Interviewer: The target is a bacterial DUF2750 domain-containing protein, or possibly one domain of it: MLGLKQDSIDQYNRFIEIVKKERLVWGLMSDSGWATAPSNEYEDTIIIPFWSHKAYAQRVATKEWATYKPTSIGFDEFVDSWLKGMNENGNIVGVNWNAHLIGKEIEPKDLAKDLLAK

The starting design is a 64-residue minibinder: MEKLDLKGKSNKEIIEIFKKIAKELIKEGKSQKEIIEVLAKYSDNLPYPILQTFLDVEKELKKQ

Here is the predicted structure of the unmutated complex.
């Protein structure tokens, strides 16, 4: 499914562009906390997914995540608290995953580097 | 509940404080939702440290 790989790359680039411009990131949150998933690429690793648009996060709030709601995070909090803390704790970032939970997984330090680049 | 003085503390330091609180509330029979609410009030809502606290506590409880 080569189109899914290309879509993941395109969605990563879109995430970078939009988040730098809008200064907001979207996650999914419920009364029981933020949505997470186990990694298939990294052993014993938790992925925390984020989206560039509220609507992207809303489309993924189905099935096991049906009770979750799109919730925004400011850019500075995302970089200085979320990405910094995730890097220290070995969490990985999911970026603009589609409704099948397919998309880019990236180390927080690499995502932060791309977000802070001019 | 009294607000915690978390100014100047690292995420790691904050998480250790939160883990102690969460473990005590678990002993008291509080639900995850209730514990999240307490931690958010103590911290003026620090969402990432709260999330990582539960990831750490869950891992520790599996080991007993």

Where do they meet?

Designer: The target offers Trp34 and Thr36 in a loop, Ile46 and Ile48 in strands, and a helical stretch from Ser81 to Asn89. The binder's third helix lies against these, while its second meets the target loop at Asp31 and Ser32. All structures and outcomes here come from computation, not experiment.

Interviewer: The first variant is A40R+Y42R+P47S. Binder Pro47 rests on target Trp34, while Ala40 and Tyr42 have no lasting contact. What happens?

Designer: Computed binding goes up, and all three mutations carry forward. Ser47 touches target Trp34 and Trp82 and hydrogen-bonds to Glu77 and Trp82. Arg40 grazes target Met29, and Arg42 makes no steady contact. Serine's hydroxyl may help, but no mutation is isolated.

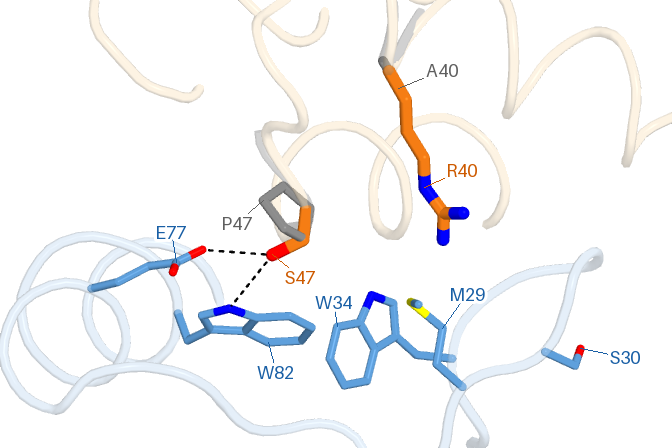
P47S and A40R near target Met29, Trp34, Glu77 and Trp82, with old side chains gray, new ones orange and target residues blue. These views use one predicted model apiece and draw its polar contacts as dashes; only those that persist from model to model count as bonds in the text.

Interviewer: Next is Y48L. Binder Tyr48 lies against target Ser81, Trp82, Gly85 and Met86, and hydrogen-bonds to Asn89, Asn91 and the Gly85 backbone.

Designer: That brings a large predicted loss, with no reliable placement of the binder. Leucine is hydrophobic but lacks tyrosine's reach, flat ring and hydroxyl, so it probably cannot replace either the packing or the hydrogen bonds.

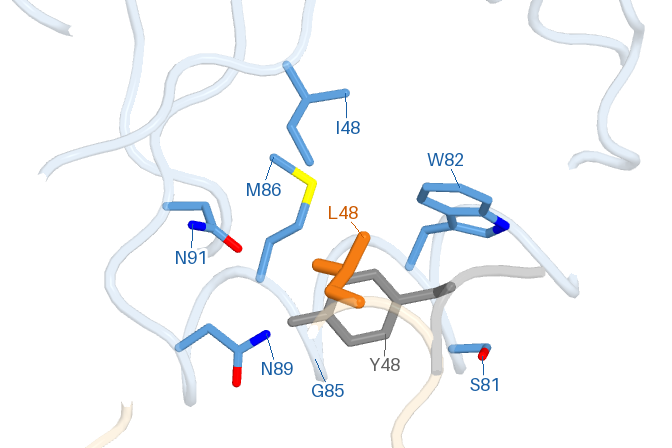
Y48L with target Trp82, Gly85, Met86, Asn89 and Asn91.

Interviewer: What about I15V? Ile15, in the binder's first helix, just brushes target Asn89.

Designer: It underperforms the best design so far in silico. Valine loses that light touch. Isoleucine's extra carbon may also support packing within the binder.

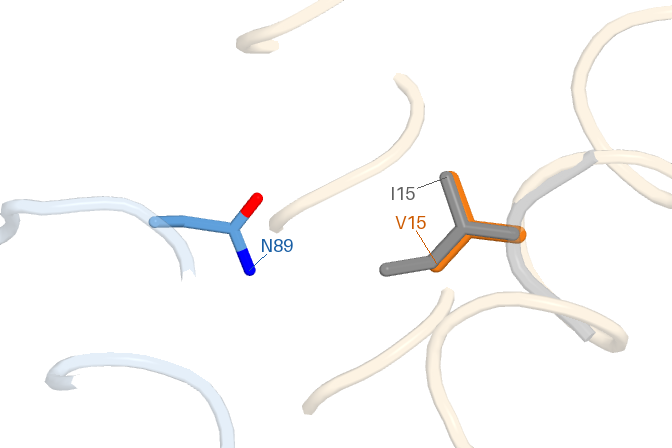
I15V beside target Asn89.

Interviewer: P49L changes a third-helix proline that grazes target Ser81.

Designer: This is expected to be a stronger binder and becomes the best design so far. Leu49 has no lasting target contact. Elsewhere, binder Asn11 gains a hydrogen bond to target Glu88 and binder Gln52 gains one to target Asn91, while Ser47 loses both of its own. Replacing proline may let the helix settle differently. It also suggests those serine bonds are dispensable.

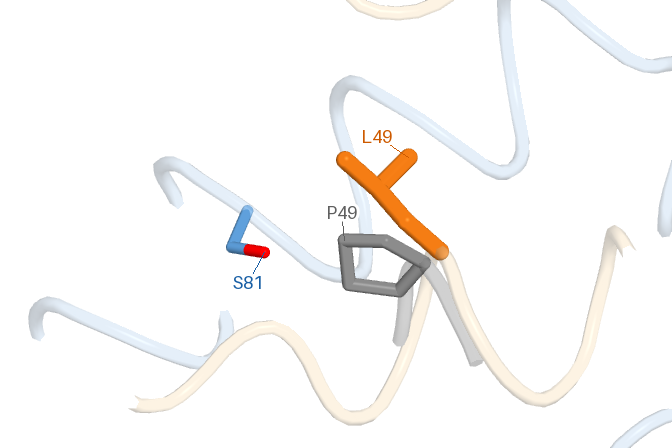
P49L beside target Ser81.

Interviewer: Now I36N+Y48M+Q52L. Binder Ile36 touches target Ser32, Tyr48 sits against the target helix, and Gln52 contacts target Asn89 and Asn91.

Designer: Computed binding goes down sharply, and the binding arrangement becomes uncertain. Methionine and leucine cannot reproduce the hydrogen bonds of Tyr48 and Gln52, a plausible cause, though this variant cannot apportion blame.

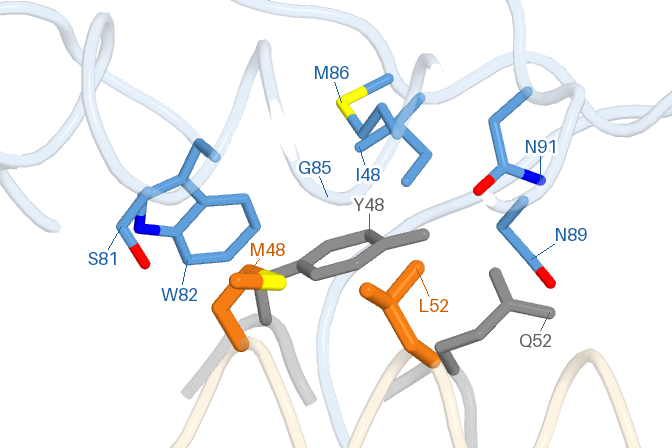
Y48M and Q52L with target Trp82, Gly85, Asn89 and Asn91.

Interviewer: And S47L? Binder Ser47 currently rests on target Trp34.

Designer: The predicted loss is large, and no dependable complex emerges. Leucine might seem suited to a tryptophan neighbor, but proline and serine are both compact, so the space may be too tight for it.

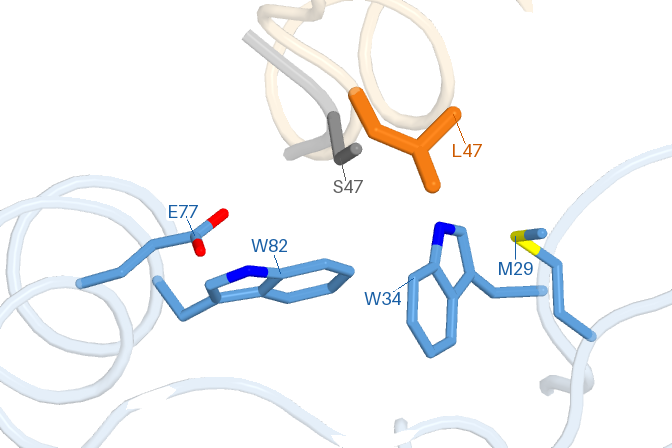
S47L laid onto the earlier design's pose, near target Trp34, Glu77 and Trp82.

Interviewer: N45V alters a binder loop residue in marginal contact with target Glu77.

Designer: It is expected to be a much weaker binder, with no convincing fit. So faint a contact hardly explains that. Asparagine adopts backbone angles that branched valine disfavors, so it may shape the turn into the third helix.

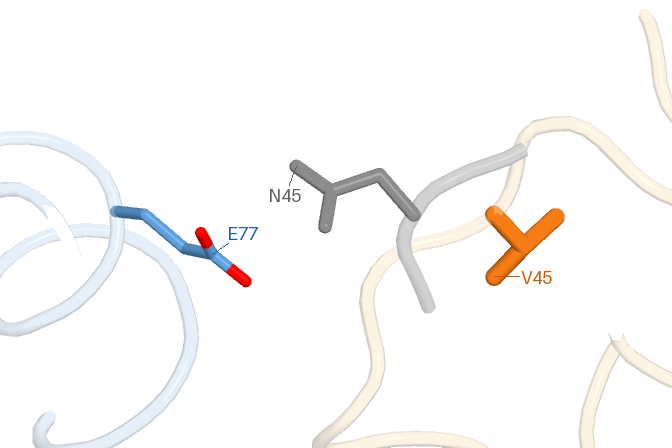
N45V beside target Glu77.

Interviewer: How does I36M fare? Binder Ile36 leans on target Ser32.

Designer: Computed binding is essentially unchanged, so isoleucine stays. Met36 touches target Ser32 and Gly33, while binder Ser47 loses contact with target Trp34. This edge apparently accepts either hydrophobic side chain.

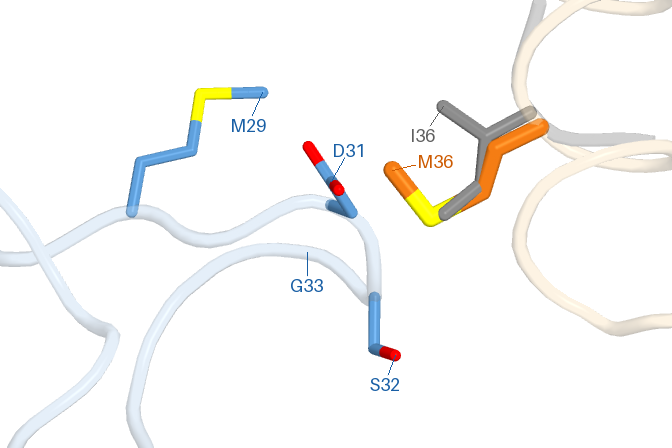
I36M by target Asp31, Ser32 and Gly33.

Interviewer: Take R40L+Y48N. Binder Arg40 skims target Met29, and Tyr48 has its packing and hydrogen bonds along the target helix.

Designer: The pair underperforms badly in silico, leaving the binder's position unresolved. Asparagine can hydrogen-bond, but is probably too short to reach tyrosine's partners or cover target Trp82. The share due to R40L is unknown.

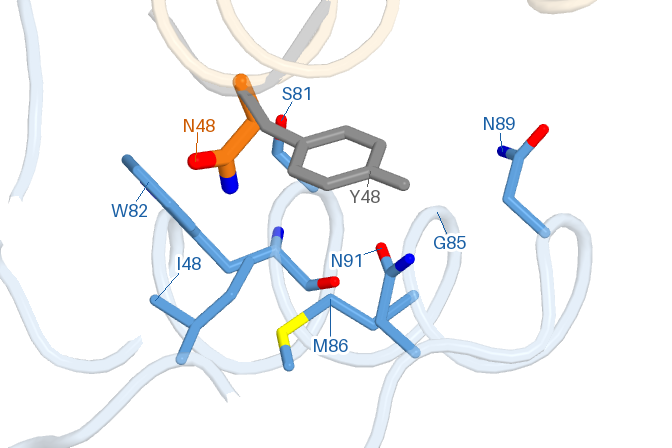
Y48N laid onto the earlier design's pose, near target Trp82, Gly85, Asn89 and Asn91.

Interviewer: What does Y48M do alone, replacing the ring that meets target Trp82, Gly85 and Met86?

Designer: Computed binding goes down steeply, again without a trustworthy complex. This mutation could therefore account for the earlier triple's loss by itself. A long, flexible hydrophobic chain seems no substitute for a ring with a polar tip.

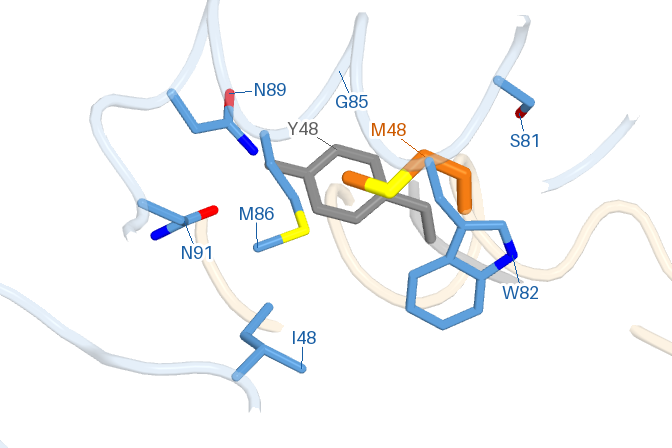
Y48M with target Trp82, Gly85, Met86, Asn89 and Asn91.

Interviewer: L46N changes a binder loop residue with no lasting target contact.

Designer: It gives a predicted gain and joins the best design so far. Asn46 has no steady contact either, so the interface offers no explanation. Asparagine often caps the start of a helix, and might do so here.

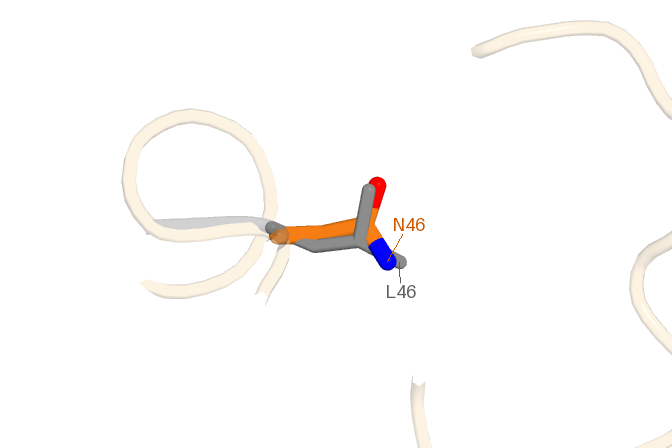
L46N, with no target residue close enough to be drawn.

Interviewer: Then L55K+K59F. Along the third helix, binder Leu55 meets target Ile46, and Lys59 lies against target Asp44.

Designer: A far weaker binder is expected, and no placement is credible. The pair puts a charge against a hydrophobic residue and a nonpolar ring against an acid. Either mismatch could be responsible.

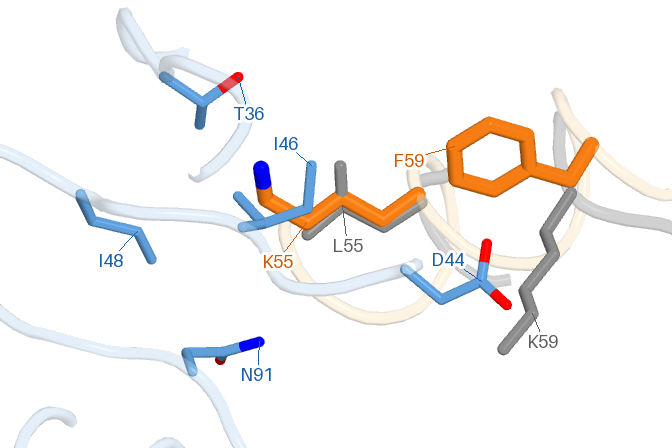
L55K and K59F laid onto the earlier design's pose, near target Asp44 and Ile46.

Interviewer: In E28K+V57I, neither original binder residue keeps contact with the target.

Designer: This variant outperforms the best design so far in silico, so both mutations stay. Neither new residue engages the target steadily. The charge reversal might suit the acidic target, or isoleucine might improve the binder's internal packing, but contacts cannot say.

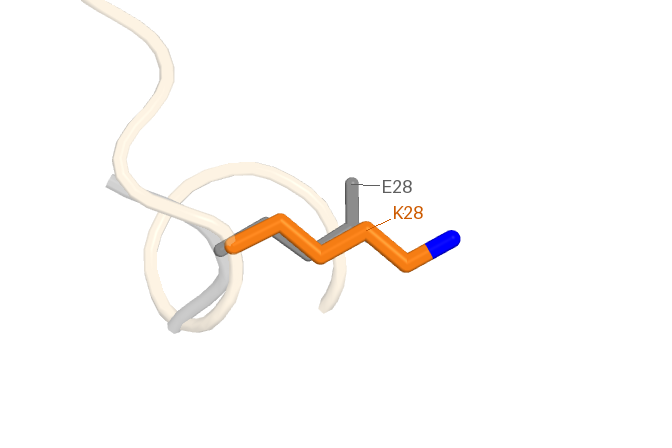
E28K, with no target residue near enough to show.

Interviewer: What of Q32E+N45K? Binder Gln32 hydrogen-bonds to the backbone of target Ser32, and Asn45 brushes target Glu77.

Designer: Together they cause a large predicted loss. Glu32 merely grazes Ser32, and Lys45 forms no lasting contact, despite the nearby acid. Glutamate lacks glutamine's hydrogen-bond donor and may be repelled by target Asp31. Losing Asn45 could also disturb the binder's loop.

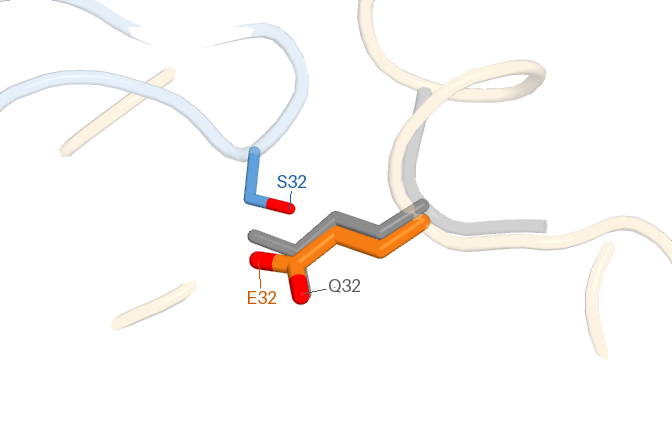
Q32E beside target Ser32.

Interviewer: Consider R40A+N45D+Y48F. Binder Arg40 now has no steady contact, Asn45 skims target Glu77, and Tyr48 still bonds to target Gly85, Asn89 and Asn91.

Designer: Computed binding goes down heavily, and the complex is poorly defined. Phenylalanine keeps the ring without the hydroxyl, while aspartate brings a negative charge near Glu77. Both are plausible costs, but they are not separated.

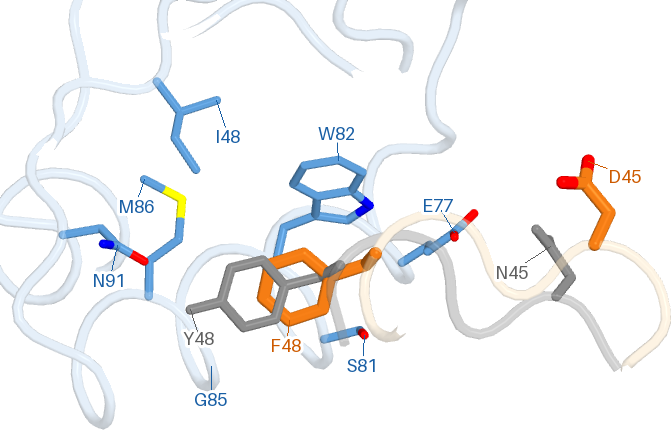
Y48F and N45D with target Glu77, Trp82, Gly85 and Asn91.

Interviewer: Next, I36V+Y48F+Q52G. Binder Ile36 touches target Ser32, while Tyr48 and Gln52 both contact target Asn89 and Asn91.

Designer: In silico it underperforms by a wide margin, with no reliable arrangement. Both side chains lose their ability to hydrogen-bond with Asn91, and glycine may loosen the helix too. Individual contributions remain unclear.

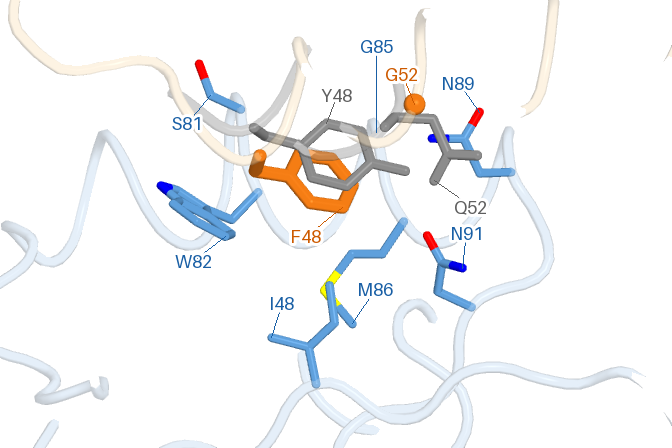
Y48F and Q52G with target Trp82, Gly85, Asn89 and Asn91.

Interviewer: And I15Y+R40E? Binder Ile15 grazes target Asn89, and Arg40 has no persistent partner.

Designer: The result is a predicted loss. Tyr15 does hydrogen-bond to Asn89, Glu40 brushes target Met29, and binder Ser47 regains contact with target Trp34, so contacts don't explain it. Position 15 may fit isoleucine better than smaller or larger residues, or the added negative charge may be unwelcome.

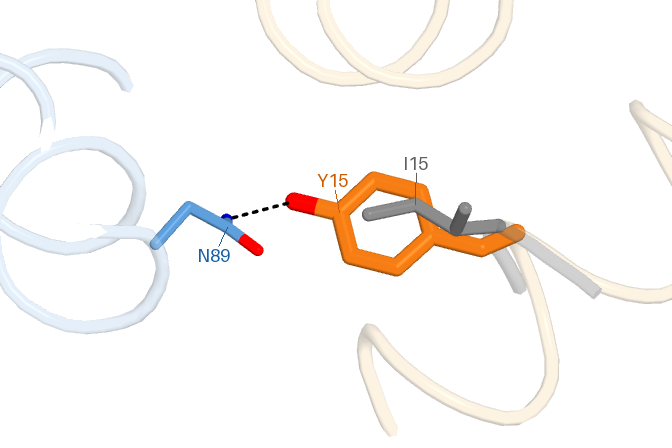
I15Y beside target Asn89.

Interviewer: What about N11D+Y48F+Q52F? Binder Asn11 hydrogen-bonds to target Glu88, and Tyr48 and Gln52 to target Asn91, among their other contacts.

Designer: Computed binding goes down a long way, and the binder shifts. Asp11 loses Glu88, plausibly through charge repulsion. Phe48 meets target Ser81 and Trp82, and Phe52 meets Gly85 and Met86. Binder Lys59 gains a hydrogen bond to the backbone of target Asn89, but Leu51 leaves target Thr36 and Ile48. The lost hydrogen bonds may be what holds the helix in register.

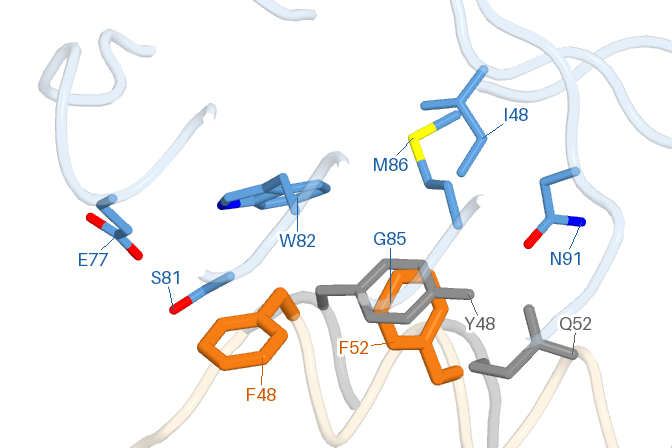
Y48F and Q52F with target Ser81, Trp82, Gly85 and Met86.

Interviewer: Which design comes out best overall?

Designer: The one carrying E28K+A40R+Y42R+L46N+P47S+P49L+V57I. It is expected to be a much stronger binder than the start, and its interface is confidently predicted. Its sequence is: MEKLDLKGKSNKEIIEIFKKIAKELIKKGKSQKEIIEVLRKRSDNNSYLILQTFLDIEKELKKQ

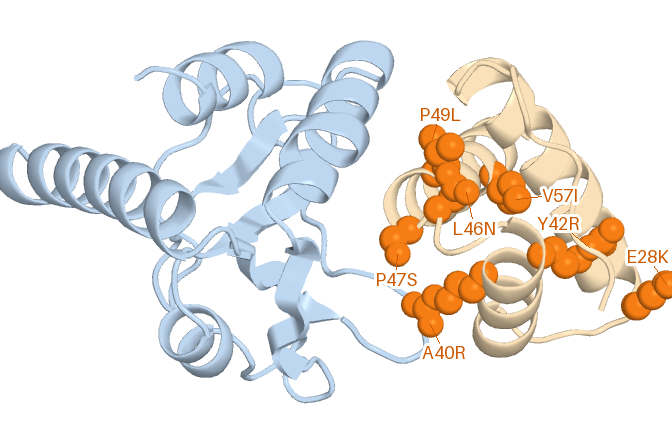
The whole final complex, with the target pale blue, the binder pale orange and side chains that differ from the start as orange spheres.

Interviewer: So what does this target want from a binder?

Designer: The predictions favor tyrosine at binder position 48, its ring against target Trp82, Gly85 and Met86, with hydrogen bonds to Asn89, Asn91 and the Gly85 backbone. Every variant replacing it brings a large predicted loss, although phenylalanine never appears alone. Beside it, they favor a compact residue at 47 and hydrophobic leucines at 51 and 55. Leu51, never varied, covers target Trp34, Thr36, Ile48 and Trp82, while Leu55 meets target Ile46.

Around that core, the favored design is polar, though these positions are unvaried or changed only in combination. Binder Asn11 pairs with target Glu88, Gln32 with the Ser32 backbone, Lys33 with Asp31, Gln52 with Asn91, and Lys59 with Asp44. Binder position 36 accepts isoleucine or methionine.

The predictions argue against bulk at 47, replacing Asn45 or Ile15, and, more tentatively, placing acids near the target's acids or a charge at 55. They also reward changes away from direct contact, such as Asn46 and Leu49, which may work by shaping the helix that carries the interface.